Client: The target is an SRPBCC family protein from Bacteroidota.

Target sequence: MSPSKVLRKSFTYTQINTGAIEEVFPLLCPVREHDWLDGWQHTMLYSQSGLIEQDCVFATPYDGHRTALWQVTLYDRLNHLIEFVRMVPATEVVKISIRLRALEARTTETTITYQFTILDADQRENLQEKLAQDFYQAMSWWEKAINHYLQHGTKLLRSKAGSE

Starting minibinder: SFFFLFHFGYSAEVMKYLARDAASTEELEEMRDYLQKRRDRLNPNSYYGKGVEIKYQIVLEVLAERQ

The predicted pose of the binder on its target:
């Protein structure tokens, strides 16, 4: 008997950030994300430093009534690698991998991969056709927001994104 | 953009803030129609169905405020 239809999809987005690699990498932190990502909310549940670190655990809201739990499964400052696992029980597991590479003194290539495992049948049906579009739209916004912060030192608000 | 209400794991309060400040009326109307189709086929007491209902009610509230 076949298992239920579990949707597994991976998508990769490569963005170009307008900053040195050592300016970009620290921004990829749930605490620092408040500086540049409009609407971001988190609760740090375990971290000795109070920031992102290997094996830290934090939570974020999910779909208005649930909570996603995250663990940082890899935090490599030397090689500029980060991996998260985000989990919503019975609903989804997402592995998020981030790698940075310096292209020039003030230009960083950031490669982001989401590996979705969708467990909930209703969510799987709803997202099957839109998942890639939603991923690329989210990553495009993420790129715009972090670059705005790197260039201006302020948070790009969603309401003002079209005025560029 | 339509996706921002689904992708960043927002609380209901933040979804409402973003809908008010960042979504055009046209985007909200498209989102209303999409969510209505989804909610018609879902168990409203399931985890996913509750999330769809919350989003639908937020969109209706914001559209009503714009009349």
């Amino acid at each position: 008997m076949s298992p239920s239809k579990v949707l597994r999809k991976s998508f990769t987005y490569t963005q170009i950030n307008t900053g040195a690699i050592e300016e970009v990498f620290p921004l990829l932190c749930p605490v620092r994300e408040h500086d540049w990502l409009d609407g971001w909310q988190h609760t740090m549940l375990y971290s000795q430093s109070g920031l992102i670190e290997q094996d830290c655990v934090f939570a974020t809201p999910y779909d208005g009534h649930r909570t996603a739990l995250w663990q940082v499964t890899l935090y490599d400052r030397l090689n500029h690698l980060i991996e998260f696992v985000r989990m919503v029980p019975a609903t989804e597991v997402v592995k998020i991998s981030i790698r940075l590479r310096a292209l020039e003194a003030r230009t960083t290539e950031t490669t982001i991969t989401y590996q979705f495992t969708i467990l909930d049948a209703d969510q799987r049906e709803n997202l099957q056709e839109k998942l890639a579009q939603d991923f690329y739209q989210a990553m495009s916004w993420w790129e715009k927001a972090i670059n705005h912060y790197l260039q201006h030192g302020t948070k790009l608000l969603r309401s003002k994104a079209g005025s560029e | 953009s339509f996706f921002f209400l689904f992708h960043f794991g927002y609380s209901a309060e933040v979804m409402k803030y973003l809908a008010r400040d960042a979504a055009s009326t046209e985007e909200l109307e498209e989102m209303r129609d999409y969510l209505q189709k989804r909610r018609d086929r879902l168990n409203p007491n399931s985890y996913y169905g509750k999330g769809v209902e919350i989003k639908y009610q937020i969109v209706l509230e914001v559209l009503a405020e714009r009349q």

Every structure and binding outcome here is predicted, and none is measured.

In the first round, does S11→F/R38→S sacrifice binding strength?

Consultant: Yes, predicted strength drops sharply, and no reliable pose emerges. Binder S11, in the first loop, hydrogen-bonds to target Q41 and rests against P61, while binder R38, in helix 3, hydrogen-bonds to target N126. Phenylalanine cannot make the first bond and serine is probably too short for the second, so either edit could be responsible.

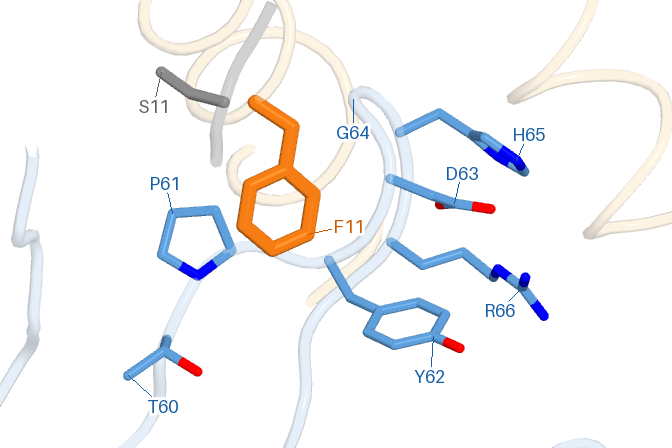
S11→F overlaid on the earlier pose near target T60 through R66, with the old side chain gray, the new one orange and target residues blue. Throughout, dashed lines are the polar contacts of just the one model drawn; only those that persist from model to model count as bonds in the text.

Client: Is Y47→D/I54→E likely to be harmful to binding?

Consultant: Yes, likely very harmful, leaving the binder's placement uncertain. Both positions are in helix 4, where Y47 lies against target H65 and R66, and I54 against target G64 and H65. Two large hydrophobic side chains become acids at once, and this round cannot separate their effects.

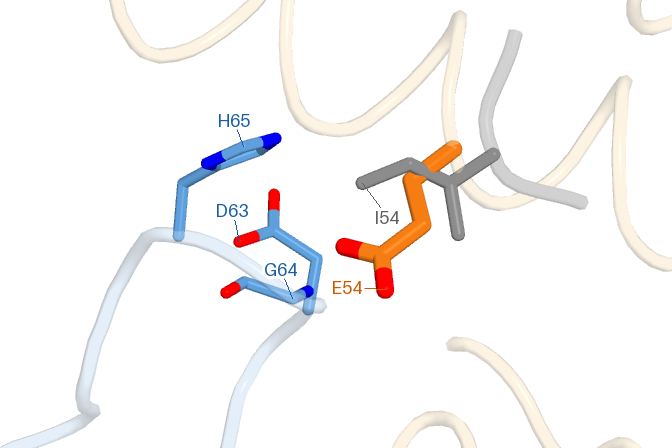
I54→E beside target D63, G64 and H65.

Client: How does binding shift, if at all, with V14→N?

Consultant: It shifts far downward in the prediction, with no convincing complex. V14, in helix 2, nestles against target G39 and Q41. Asparagine is similar in size but polar, which suggests this spot needs a compact nonpolar group.

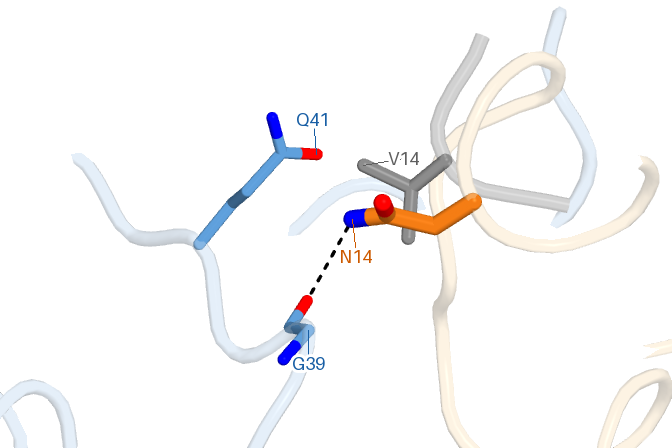
V14→N with target G39 and Q41.

Client: Determine whether binding rises after Y34→A.

Consultant: No, predicted binding falls steeply and the pose becomes unreliable. Y34, in helix 3, leans on target K130. Alanine removes the ring, which may support the binder's own fold as well as that contact.

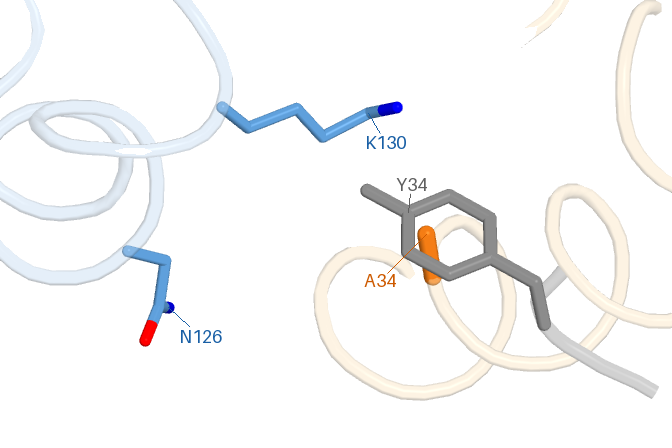
Y34→A near target N126 and K130.

Client: Does F3→R/L18→M sacrifice binding strength?

Consultant: No, predicted strength improves, and both edits join the best design so far. In helix 1, F3 lies on target D134, Q137 and A138, whereas arginine only grazes Q133. In helix 2, methionine keeps leucine's contact with target R158 and also reaches D38, perhaps through its flexibility.

Elsewhere, binder Y17 loses its hydrogen bond to target D38, binder Y34 leaves target K130, and binder R41 loses its salt bridge to target E125. The contacts therefore don't readily explain the gain, and neither edit can take sole credit.

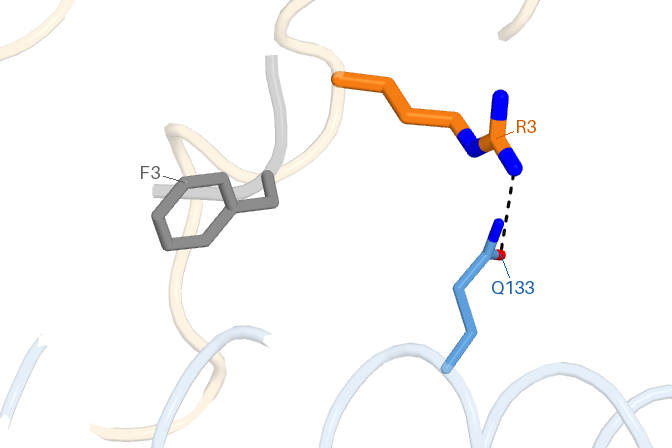
F3→R near target Q133, with the old binder overlaid on the new pose.

Client: Is F8→L/I54→L likely to hurt binding?

Consultant: Yes, it is expected to hurt badly, and no dependable pose remains. F8, in the first loop, sits against target Y62 and R86 and pairs its backbone with D63. Binder I54 touches target H65. Both replacements stay hydrophobic, so shape may matter at one or both sites.

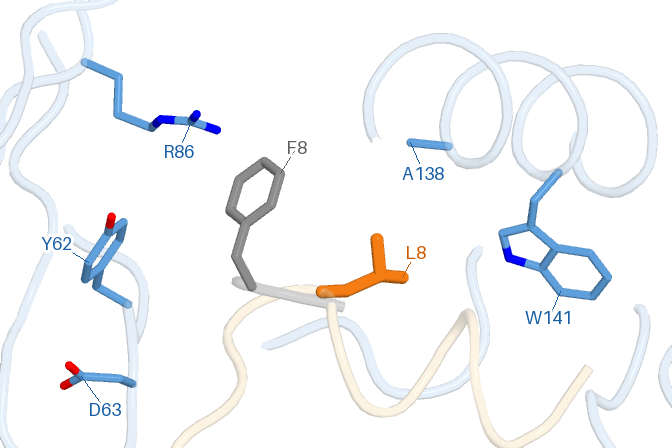
F8→L among target Y62, D63, R86, A138 and W141.

Client: Can you tell me how binding shifts with S11→H?

Consultant: It shifts strongly downward in the model, without a settled pose. Histidine can form hydrogen bonds, but its ring is much larger than serine's side chain. I infer there is little room beside target Q41 and P61.

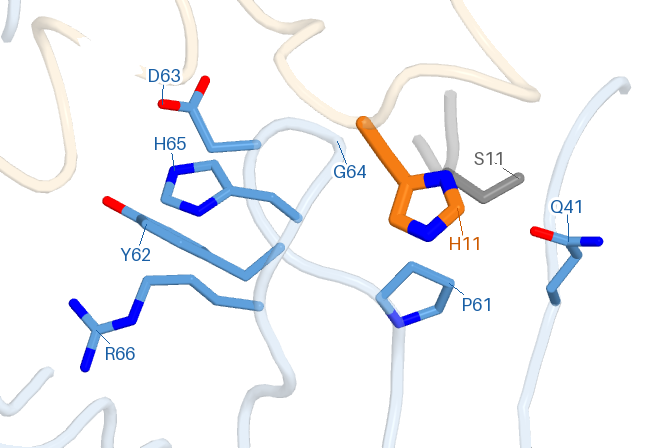
S11→H overlaid on the earlier pose near target Q41 and P61 through R66.

Client: Does binding rise after H7→F/S11→F?

Consultant: No, computed binding falls a long way, with no trustworthy placement. H7, in the first loop, only brushes target A138, while S11 again gives up its bond to target Q41. Each ring tried at position 11 accompanies a large loss, so crowding is plausible, though H7→F may contribute.

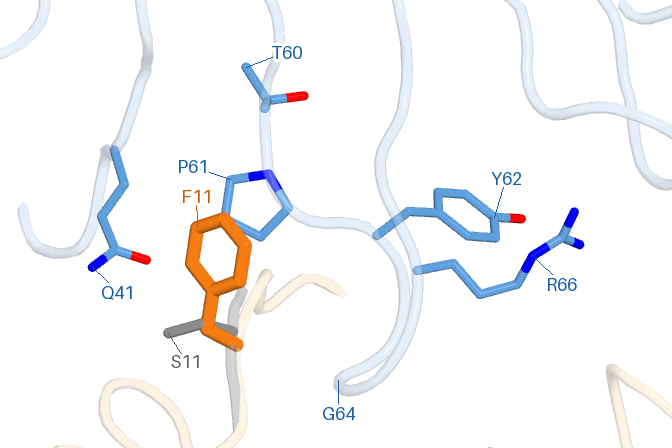
S11→F overlaid on the earlier pose near target Q41, P61, Y62 and R66.

Client: Does R3→E sacrifice binding strength?

Consultant: Yes, much of the predicted strength goes, along with any clear pose. R3 hardly meets target Q133, so its direct contacts don't explain this. An acid might be repelled by nearby target D134, but that is conjecture.

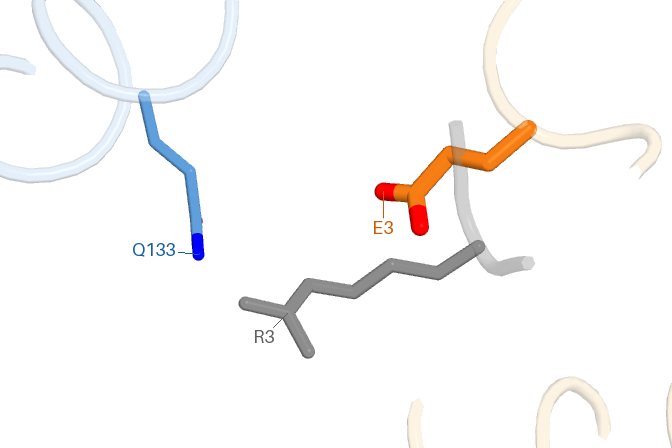
R3→E overlaid on the earlier pose beside target Q133.

Client: Is M18→A/I54→M likely to be harmful?

Consultant: Yes, likely very harmful, and the complex is poorly defined. Alanine is probably too short to span target D38 and R158 as M18 does. Meanwhile, methionine replaces the branched I54 against target H65 with a more flexible chain. Either change could loosen the fit.

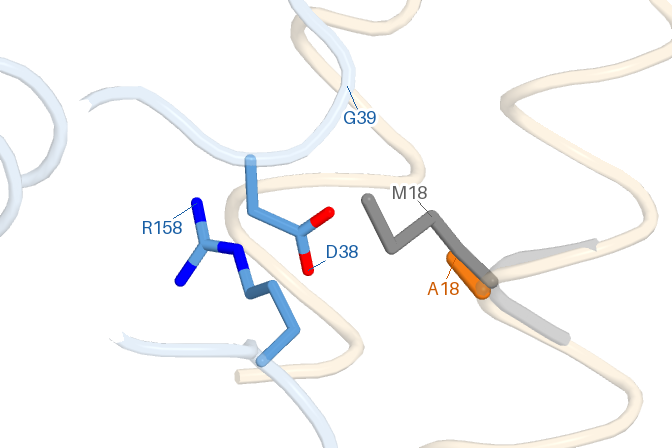
M18→A overlaid on the earlier pose near target D38, G39 and R158.

Client: Which way does binding shift, if at all, with G9→A/A22→I?

Consultant: Far downward, by prediction, with no credible pose. G9, in the first loop, just skims target P61, and A22, in helix 2, fits against target R158 and S159. Alanine may restrict the loop, or isoleucine may crowd the helix contact.

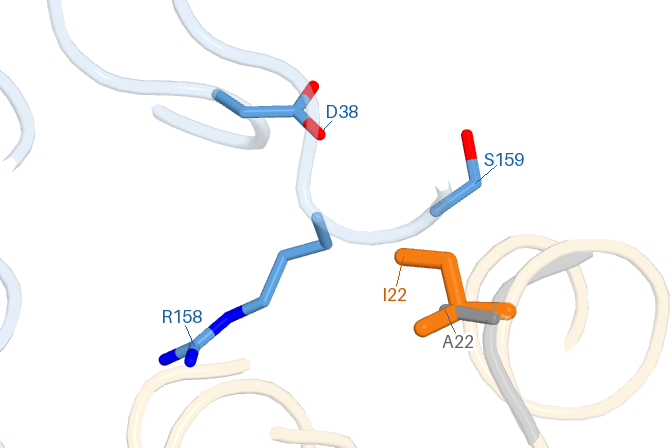
A22→I overlaid on the earlier pose near target D38, R158 and S159.

Client: Determine whether binding rises after F8→Y/Y47→D.

Consultant: Yes, predicted binding rises, making this the best design so far. Binder Y8 keeps phenylalanine's contacts and adds a hydrogen bond to target R86. Binder D47 retains the backbone hydrogen bond to target H65 and the contact with R66, now with a salt bridge to that arginine. Binder F4 also gains target W141.

Either edit could drive the gain. Since D47 is tolerated here, I54→E becomes the likelier culprit in the second round, although the surrounding sequence differs.

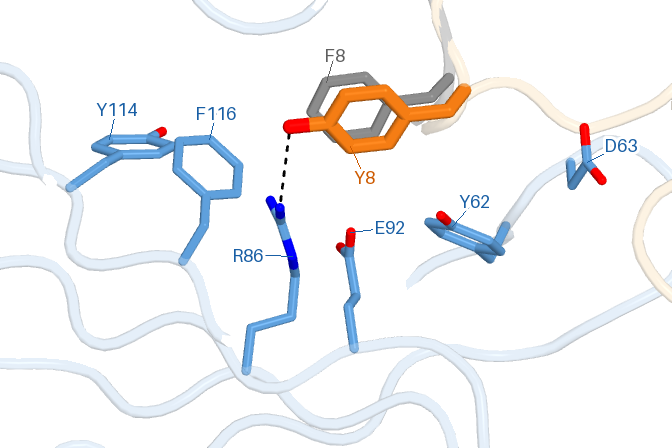
F8→Y with target Y62, D63, R86, E92, Y114 and F116.

Client: Does V14→L cost binding strength?

Consultant: Yes, the predicted cost is large. Leucine still touches target G39 and Q41, and binder S11 gains a backbone hydrogen bond to Q41. However, binder Y10 loses its backbone pairing with target G64, and binder M15 loses contact with the same glycine. The extra bulk may push these neighbors out of position.

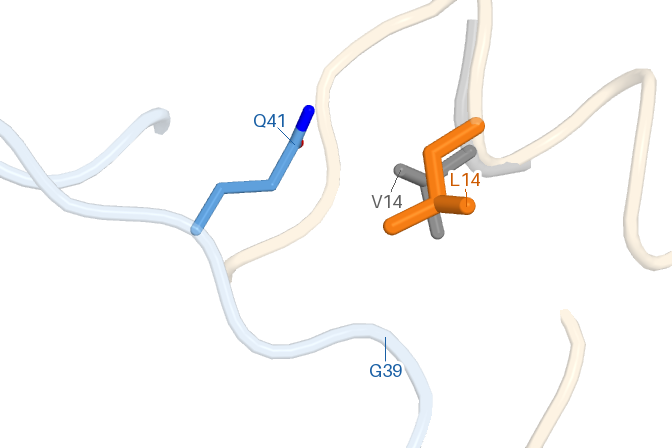
V14→L against target G39 and Q41.

Client: Is V14→A/M15→T likely to harm binding?

Consultant: Yes, the expected harm is severe. Alanine scarcely reaches target G39 and Q41, and threonine gives up the hold that M15, also in helix 2, has on target D63 and G64. Binder Y8 loses its bonds to target D63 and R86, despite new contacts from binder Y10 and I54. Shortening both side chains probably leaves this patch underfilled, though their shares are unclear.

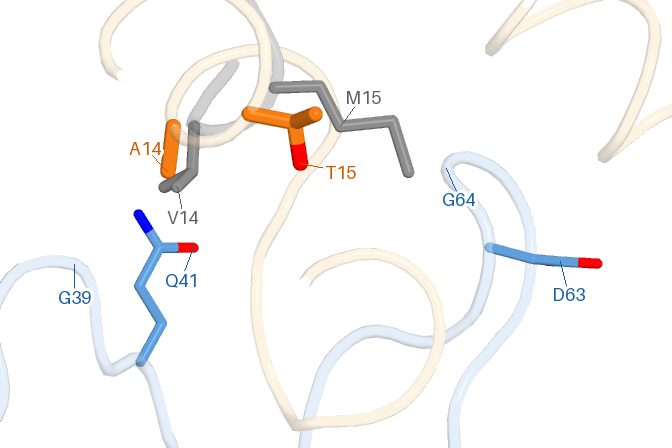
V14→A/M15→T with target G39, Q41, D63 and G64.

Client: How does binding shift, if at all, with Y8→F?

Consultant: It shifts upward in the prediction, so F8 returns in the best design so far. The ring keeps target Y62 and the backbone pairing with D63, trading R86 for packing against D63 and L127. Binder Y17 gains packing on target D38, while binder F4 and Y10 shed some contacts. Without its hydroxyl, the ring may settle into a more nonpolar position.

This design differs from the fifth round's only by Y47→D and is predicted to bind better. That isolates D47 as helpful, plausibly through its salt bridge to target R66.

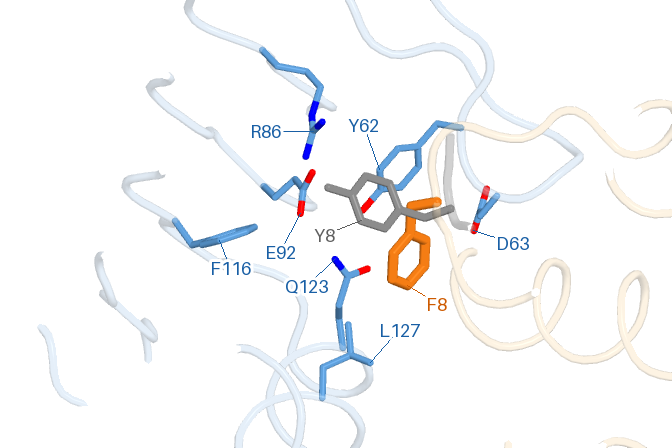
Y8→F among target Y62, D63, R86, Q123 and L127.

Client: Does binding rise after Y17→D?

Consultant: No, modelled binding falls. Y17, in helix 2, lies against target D38 and hydrogen-bonds to it, whereas aspartate makes no lasting contact. Binder F4 gains contacts, but binder F8 loses target Y62 and its pairing with D63. A short acid is probably a poor partner for another acid.

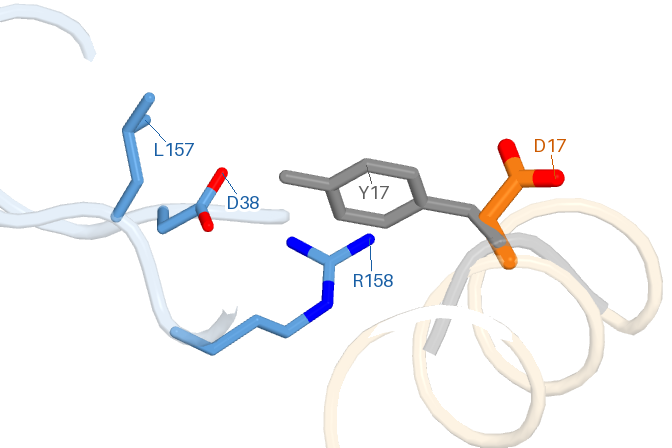
Y17→D near target D38, L157 and R158.

Client: Does Y17→E sacrifice binding strength?

Consultant: Yes, predicted strength declines. Glutamate also fails to engage target D38, and the binder shifts. Binder H7 and F8 find new contacts, but the loop's backbone bonds to target D63 and G64 disappear. Extra length doesn't help, which points to the negative charge, the missing ring, or both.

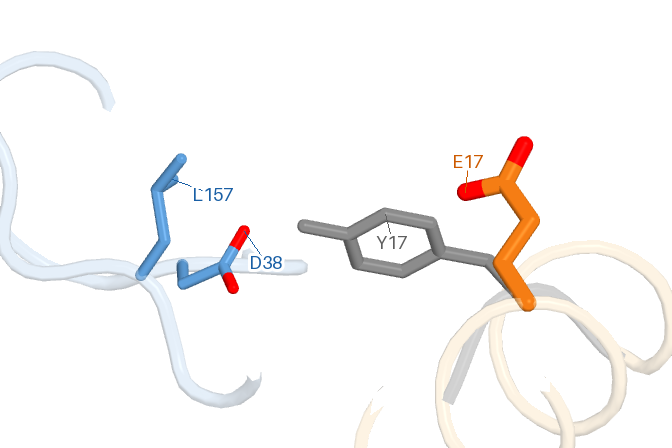
Y17→E near target D38 and L157.

Client: Is G9→P likely to be harmful to binding?

Consultant: Yes, likely harmful. Where glycine only skims target P61, proline presses against W40 and T60, and binder F4 adds contacts too. Yet binder F8 and Y10 lose their backbone pairing with target D63 and G64. Proline's rigid ring probably bends the loop away from the shape those bonds need.

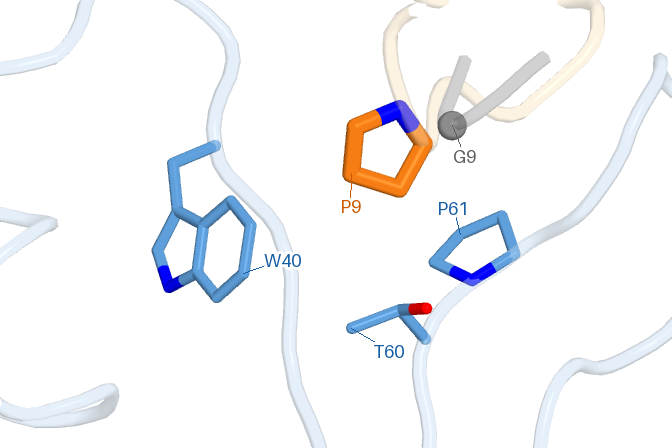
G9→P with target W40, T60 and P61.

Client: Which design is best overall, and what does this target want from a binder?

Consultant: The best carries F3→R/L18→M/Y47→D. It is predicted to bind far better than the start, with a confidently modelled interface.

Final sequence: SFRFLFHFGYSAEVMKYMARDAASTEELEEMRDYLQKRRDRLNPNSDYGKGVEIKYQIVLEVLAERQ

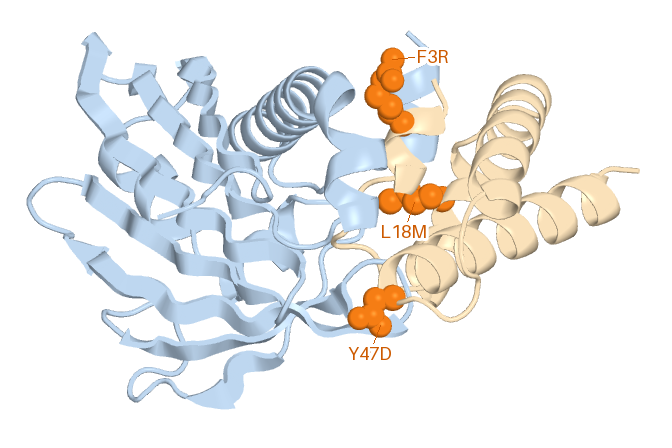
The final complex, with the target pale blue, the binder pale orange and side chains that differ from the start as orange spheres.

Consultant: The predictions favor a first loop that pairs its backbone with target D63 and G64, through binder F8 and Y10. They prefer phenylalanine at 8, flexible glycine at 9 and a small serine at 11 to bond with target Q41.

In helix 2, they favor valine at 14 against target G39 and Q41, and tyrosine at 17 to bond with target D38. Binder M15, M18 and A22 cover target D63, G64, R158 and S159, though those positions change only in paired edits.

In helix 4, they favor aspartate at 47 facing target R66. Binder I54 against target G64 and H65 seems worth keeping, with the same caveat about paired edits. Binder R38 and Y48 hold the target helix around N126, and Y34 appears valuable even though its target contact doesn't persist.

The predictions argue against rings at binder position 11, larger or polar replacements at 14, acids at 3 or 17, and proline at 9. New side-chain contacts do not appear to compensate for losing the loop's backbone hydrogen bonds.